The target is a PadR family transcriptional regulator from Altererythrobacter sp. BO-6. Its site is a broad, mostly helical surface, completed by strands and loops, where aromatic and aliphatic patches lie among charged side chains.

Target sequence: MSVLAEGPATGYDIARAFEQSLRHFWNASHQQIYRDLAALAAAGLVEFEIVAQNDRPNRKLYRISAQGIAELDRWTREPATPRVNSELLVKLNAAAAFGPERIASLLSGQRQIHEARLQAYHEIVEGLPVDLNEIDIGLADRTRLMALRRGIRGEEDWIGWIDESLDSLKSISPKTA

The starting design is a 68-residue minibinder with two helices: SDSEEEIEKEFRKFIRYLIKFYLKQVEEIKKKYKKNPKKAKKEIEFLAKFFAVLAQWYLEDLIAAANQ

Here is the predicted structure of the unmutated complex.
């Protein structure tokens, strides 16, 4: 049964989408997603209608309410909070006390993390159901591409900086193994 | 711990914004591909994967901020 054939998304569809996507890094159970939907409905930010099913419990079909759209609109007008991630840099500076091999090991381990993330983002972009070279890509797809490309650039920048740093270690001590 | 509880609370608030955003995006996809339900289904499946990336990035930001 196509989601389009039944109109809005069911609570099950929403819970499955988020649970399958988040289970690798956060415990997002179906029960937790249903609680979030109930809270949103109680606040008037989403609406639902009950749809009968043959030989199955009724299900709720959810949609965002006008109040929910207004809240989302207000939220998108708020500036994003900048973040600073300094843990690697602090570790890098502390590692100097333990020698260049400790620095190289830290950087190499970090590089592996960024390589894996870069590969994952490339696979996501390859799955995009639009032609990336088309000028007429709609606004929603363009903003998704903006976000994914920002992530890809970030991982490439990490890898490039790490490679430069590792090369710098070799230049400073050319006779050390 | 109190830090883990605060991260959970903030992440859940973000997930609720993502649910609202997801529902709006699903409505727009259904309008765009009203005559092509197979393509609409593929777009919605991609949307779920993309939202997982957004959620992961936000959670990483929360954890990083808590460790400063």
């Amino acid at each position: 049964m196509s989601v389009l054939a039944e109109g809005p998304a069911t609570g099950y569809d929403i819970a499955r989408a988020f649970e399958q996507s988040l289970r690798h890094f956060w415990n997002a159970s179906h029960q937790q997603i249903y609680r979030d939907l109930a809270a949103l409905a109680a606040a008037g930010l989403v609406e639902f209608e009950i749809v009968a099913q043959n030989d199955r419990p009724n299900r709720k079909l959810y949609r965002i309410s006008a109040q929910g759209i207004a809240e989302l609109d207000r939220w998108t007008r708020e500036p994003a909070t900048p973040r600073v991630n300094s843990e690697l840099l602090v570790k890098l500076n502390a590692a100097a006390a333990f020698g260049p091999e400790r620095i190289a090991s830290l950087l190499s381990g970090q590089r592996q993390i960024h390589e894996a993330r870069l590969q994952a983002y490339h696979e996501i972009v390859e799955g995009l159901p639009v032609d990336l070279n088309e000028i007429d890509i709609g606004l929603a797809d363009r903003t998704r591409l903006m976000a994914l490309r920002r992530g890809i650039r970030g991982e490439e920048d990490w890898i490039g900086w790490i490679d430069e740093s590792l090369d710098s270690l070799k230049s400073i001590s050319p006779k050390t193994a | 711990s109190d830090s883990e509880e605060e991260i959970e609370k903030e992440f859940r608030k973000f997930i609720r914004y993502l649910i609202k955003f997801y529902l709006k995006q699903v409505e727009e996809i259904k309008k765009k591909y009203k005559k092509n339900p197979k393509k609409a289904k593929k777009e919605i499946e991609f949307l779920a994967k993309f939202f997982a990336v957004l959620a992961q990035w936000y959670l990483e930001d929360l954890i990083a901020a808590a460790n400063q």

All structures and binding outcomes are computed with a model rather than measured. Each step applies its mutations to the parent, meaning the best design so far.

The first step, F14W/F46P/L47I, gives a large predicted loss. In the parent, binder F14 rests on target W75, binder F46 lies against target I124, G127, L128, P129 and R144, and binder L47 only grazes R144. The model cannot place the variant reliably. Proline removes a well-packed ring and probably distorts the second helix, although its effect is not isolated.

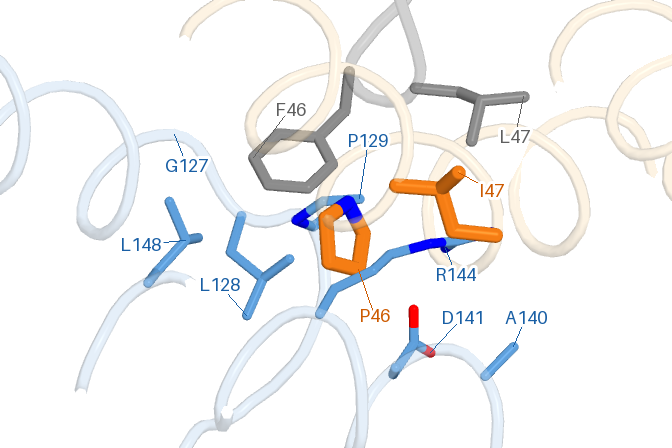
F46P/L47I laid onto the parent's pose near target L128, P129 and R144, with old side chains gray, new ones orange and target residues blue. Only one of the repeated predictions is pictured each time, with dashes for its possible hydrogen bonds; the discussion ignores those that don't recur across predictions.

F50L/A52S leaves predicted affinity about level, and the parent stays. Leucine at binder position 50 keeps the contacts with target R144 and L148 but not A147, while serine at 52 trades packing on target S21 for a hydrogen bond to the target A17 backbone. Binder W57 also loses its hydrogen bond to target Y121, so small gains and losses may cancel.

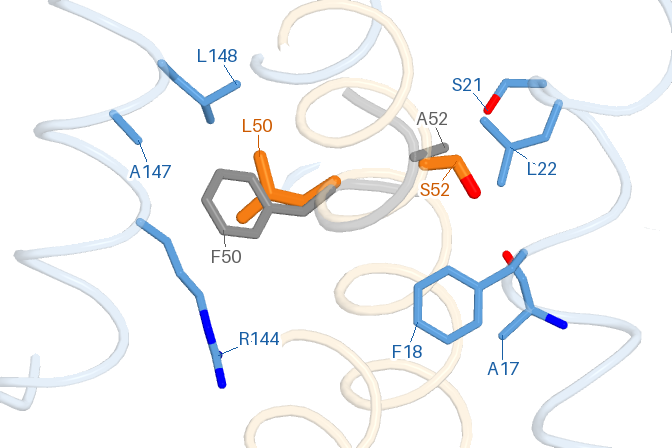
F50L/A52S with target A17, S21, R144, A147 and L148.

With F11L/R12F, predicted affinity decreases sharply, and no dependable pose emerges. Binder F11 originally meets target W26, and binder R12 lies along target Q32 and forms a salt bridge with D36. Leucine offers the tryptophan less flat surface, and phenylalanine cannot pair with a carboxylate, so either mutation could be responsible.

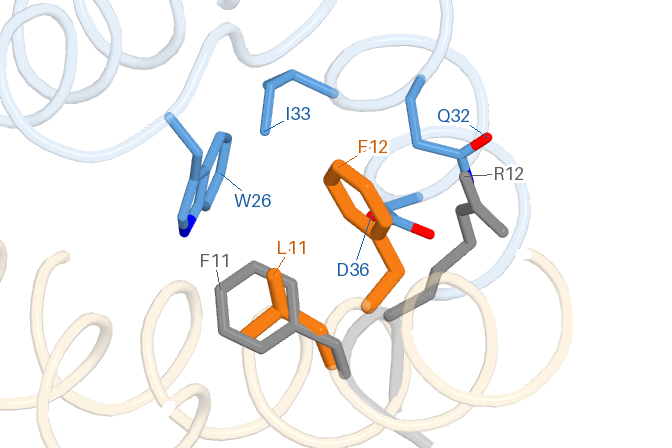
F11L/R12F beside target W26, Q32, I33 and D36.

L23M/N36R/A48Y is inferior to the parent by the score. Methionine at binder position 23 retains the leucine's contacts and adds target I64, while binder position 36 has no steady partner in either form. Tyrosine at 48 still touches target A17, but the backbone hydrogen bond with target S21 disappears, which suggests that a large ring fits poorly where alanine sat.

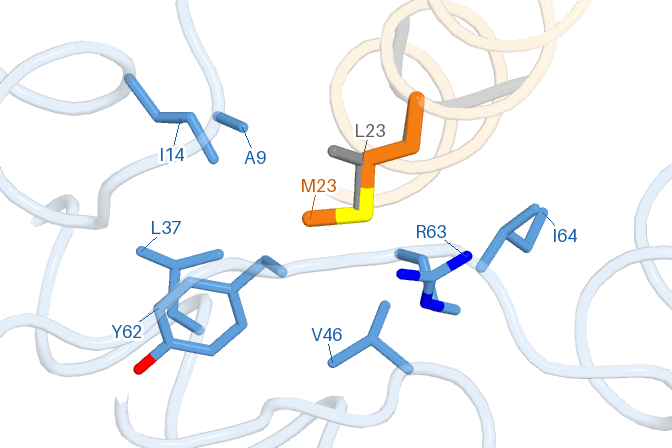
L23M among target I14, V46, Y62, R63 and I64.

The model finds E27Y/Q56F far less likely to bind and leaves its placement uncertain. Tyrosine cannot reproduce the salt bridge from binder E27 to target R63. Phenylalanine might seem suited to target F25, the neighbour of binder Q56, but its rigid ring could crowd that spot. The two effects cannot be separated.

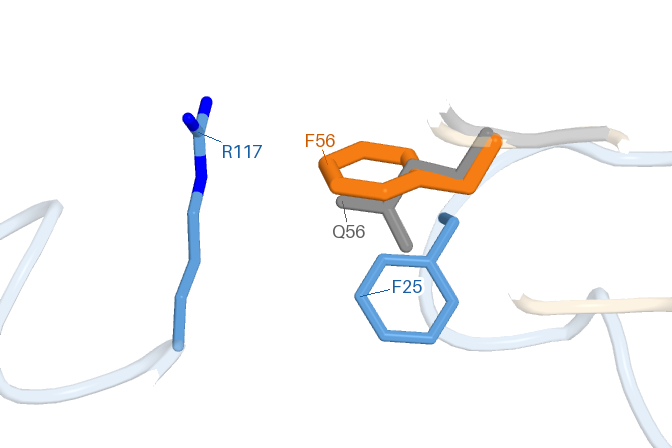
Q56F with target F25 and R117.

For R16D/Y17I/K49Q, predicted affinity is lower. Aspartate at binder position 16 turns a salt bridge with target D36 into a close approach of two negative charges, the most plausible cause. Isoleucine at 17 still reaches target W75, and binder position 49 makes no lasting contact before or after.

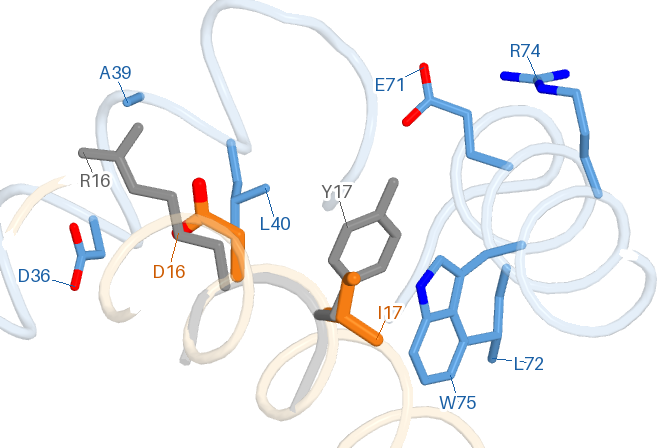
R16D/Y17I near target D36, L40, E71 and W75.

F11W/L23N brings a large predicted loss, with no trustworthy pose. Binder L23 normally nestles among target I14, V46, Y62 and R63, a largely nonpolar setting that would poorly repay an asparagine for shedding its water. Tryptophan at binder position 11 remains aromatic but may be too bulky beside target W26.

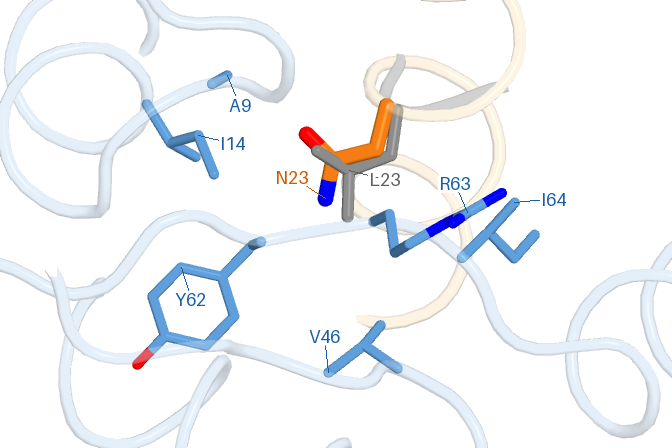
L23N laid onto the parent's pose among target I14, V46, Y62 and R63.

Predicted affinity also decreases steeply with K20E/E43F/F46N, for which the model settles on no reliable complex. Binder K20 pairs with target E71 in the parent, so glutamate there could repel it. The other mutations remove the charge that links binder E43 to target R144 and the ring that binder F46 lays against the target loop around P129. The starting design remains the parent.

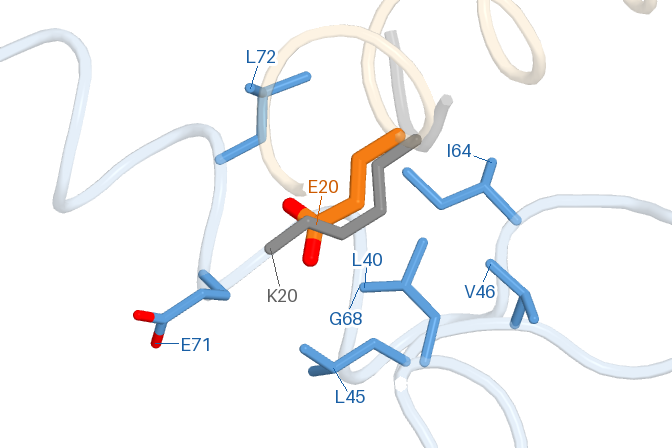
K20E with target L40, I64, E71 and L72.

K20L/F21I/K30R yields a predicted gain and becomes the parent. Leucine at binder position 20 gives up the salt bridge to target E71 but adds L45 and L72 to its contacts with L40 and I64, suggesting that this patch suits a hydrocarbon side chain. Binder Y17 now hydrogen bonds to target E71 and R74. Binder I21 keeps the contact with target L72, and binder R30 bonds to the backbone of target G7 and P8, which lysine scarcely reached. No single mutation can be credited.

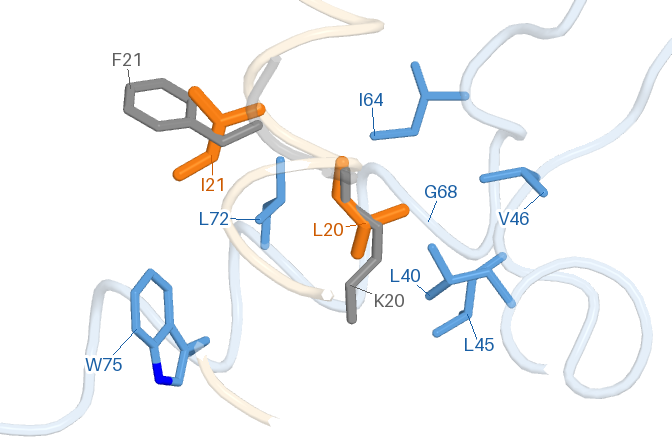
K20L/F21I among target L40, L45, I64 and L72.

Q25N/R30Q/L59H is about equal by the score and is not kept. The shorter asparagine loses the hydrogen bond to target R144, glutamine loses those to the backbone of target G7 and P8, and histidine touches target F25 but no longer W26. These hydrogen bonds therefore appear dispensable, including the ones binder R30 has just introduced.

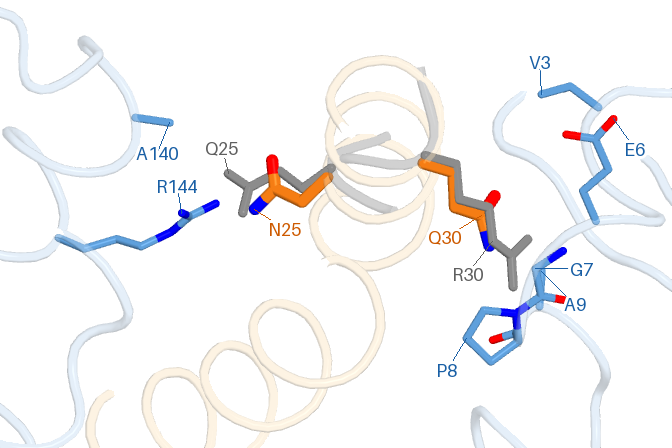
Q25N/R30Q with target G7, P8 and R144.

With A52G/L59Y, predicted affinity increases, and both mutations are carried forward. Tyrosine meets the same target residues as leucine, F25 and W26, but offers them an aromatic face, while glycine only brushes target S21, L22 and F25. Nearby, binder F11 gains contact with target F25, binder I15 reaches target W26, and binder E8 recovers a hydrogen bond to W26. Removing a methyl group and adding a ring may together seat both helices better against this loop.

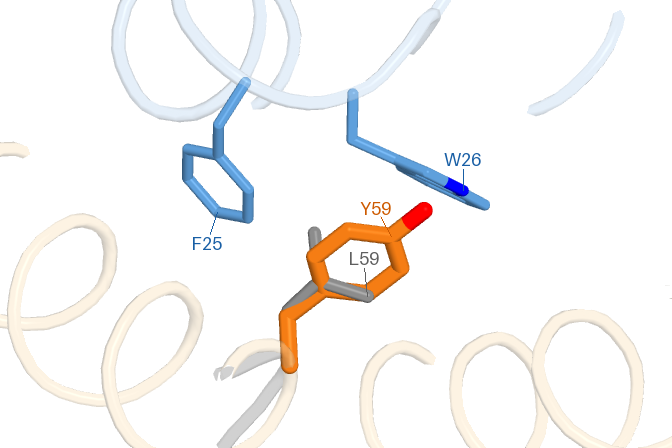
L59Y beside target F25 and W26.

I7V/Y59K/A65E is less likely to bind, by the model, than this new parent. Lysine at binder position 59 leaves target F25 and W26, and binder E8 and F11 also lose contacts there. Glutamate at 65 forms a salt bridge with target R83, apparently too little to compensate. Binder position 7 has no steady target contact either way.

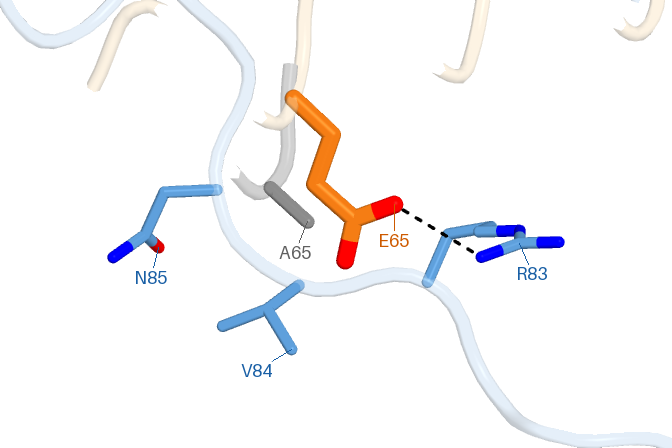
A65E near target R83, V84 and N85.

K24L/E43M/Q56G makes little difference to predicted affinity, so the parent stands. Leucine at binder position 24 keeps the contact with target I64. Methionine at 43 removes a negative charge near target D141 and touches V130 as well as P129. Against this, glycine at 56 loses a hydrogen bond to target H24 and most of the contact with F25, and binder K39 loses its bond to the target P129 backbone. The changes may offset one another or simply matter little.

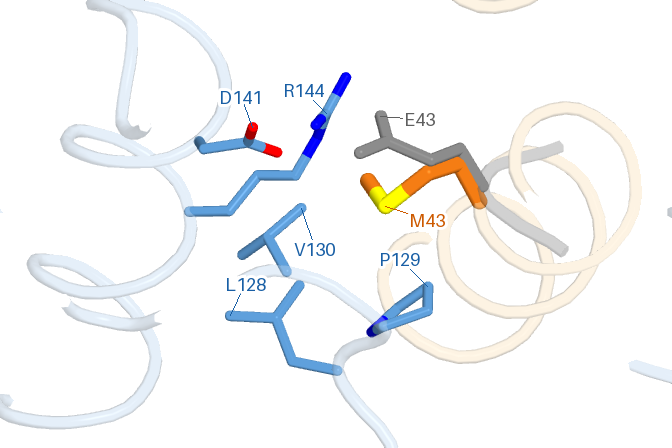
E43M with target P129, V130, D141 and R144.

L18H/F51G produces a predicted loss. Histidine at binder position 18 still lies on target F18 but is more polar than leucine, and glycine at 51 removes a ring that only skimmed that residue. Binder E8, R12 and I15 also lose interactions. The direct contacts explain little, though poorer packing within the binder or a more flexible second helix could contribute.

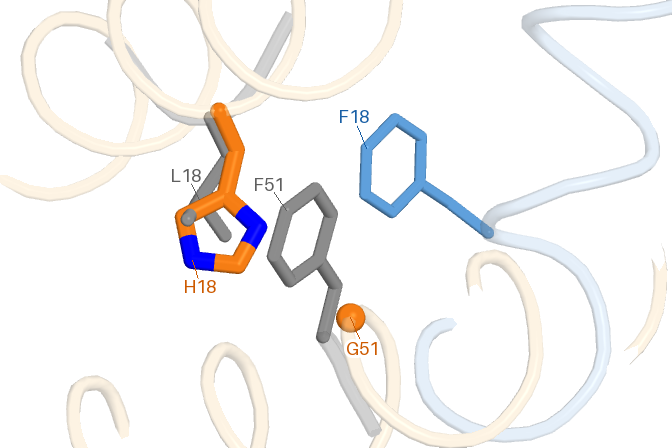
L18H/F51G beside target F18.

E43H/Q56E is on a par with the parent by the score and is not adopted. Histidine keeps the contact with target P129 without a negative charge near D141, although binder K39 again loses its hydrogen bond. Glutamate at binder position 56 preserves the interactions with target H24 and F25. Relieving the like charges at position 43 thus shows no net benefit in this combination either.

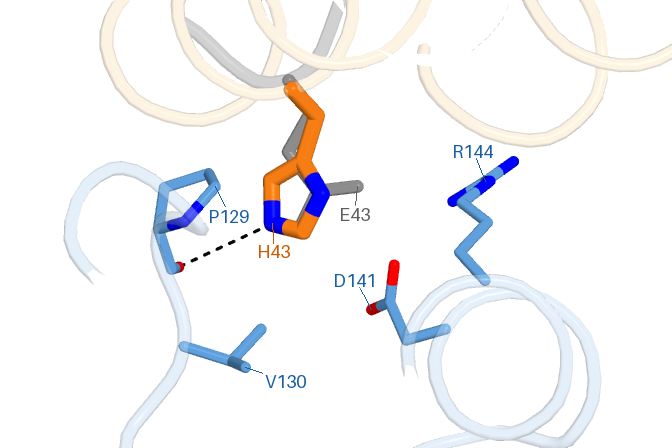
E43H near target P129, V130, D141 and R144.

Predicted affinity is lower for E43A/Y59L/A65S. The new alanine hardly reaches target P129, and the serine only grazes target R83 and V84. Leucine at binder position 59 still touches target F25 and W26, but binder F11 loses target F25, and binder I15 loses target L22 and W26. This is consistent with tyrosine supporting the surrounding packing, although the accompanying mutations prevent a firm attribution.

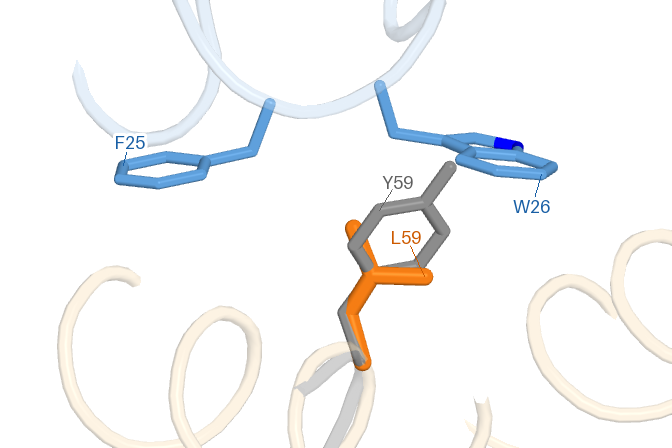
Y59L with target F25 and W26.

K32L/K34F/V53I leaves predicted affinity essentially unchanged, and the parent is retained. Neither new hydrophobic side chain at binder positions 32 and 34 finds a steady partner on the target. Isoleucine at 53 touches target I124 where valine touched Y121, apparently an even exchange.

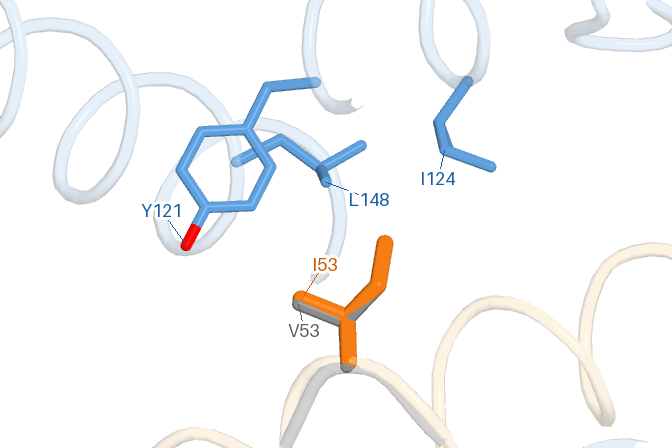
V53I among target Y121, I124 and L148.

The best design overall carries K20L/F21I/K30R/A52G/L59Y. It is far superior to the starting design by the score, and its interface is predicted with confidence.

Final sequence: SDSEEEIEKEFRKFIRYLILIYLKQVEEIRKKYKKNPKKAKKEIEFLAKFFGVLAQWYYEDLIAAANQ

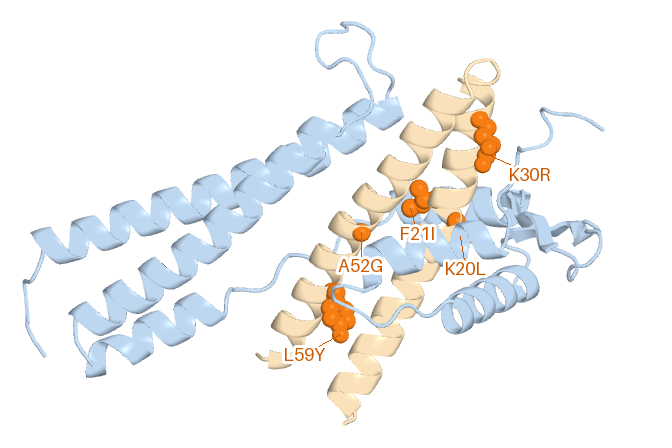
The whole final complex, with the target pale blue, the binder pale orange and side chains that differ from the start as orange spheres.

The predictions favor a binder that covers several hydrophobic patches at once. On the first helix, they favor leucine at position 20 against target L40, L45, I64 and L72, leucine at 23 against target I14, V46 and Y62, and largely nonpolar side chains at 18, 19 and 22 around target F18. The target loop bearing F25 and W26 is best served by binder F11, I15 and Y59, with the tyrosine accompanied by glycine at 52. On the second helix, binder F46, F50 and W57 cover the target surface around Y121, I124, P129 and L148, and leucine appears tolerable at 50. The favored designs also keep complementary charges, pairing binder R16, E27 and E60 with target D36, R63 and R117, respectively.

Binder positions 24, 25, 30, 43 and 56 accept some substitutions with little predicted effect. The predictions disfavor acidic residues facing target D36 or E71, proline or small polar residues at hydrophobic anchors, lysine at binder position 59, and bulky rings at 12, 48 or 56. Because every step combines mutations, each of these preferences is an inference from groups of changes.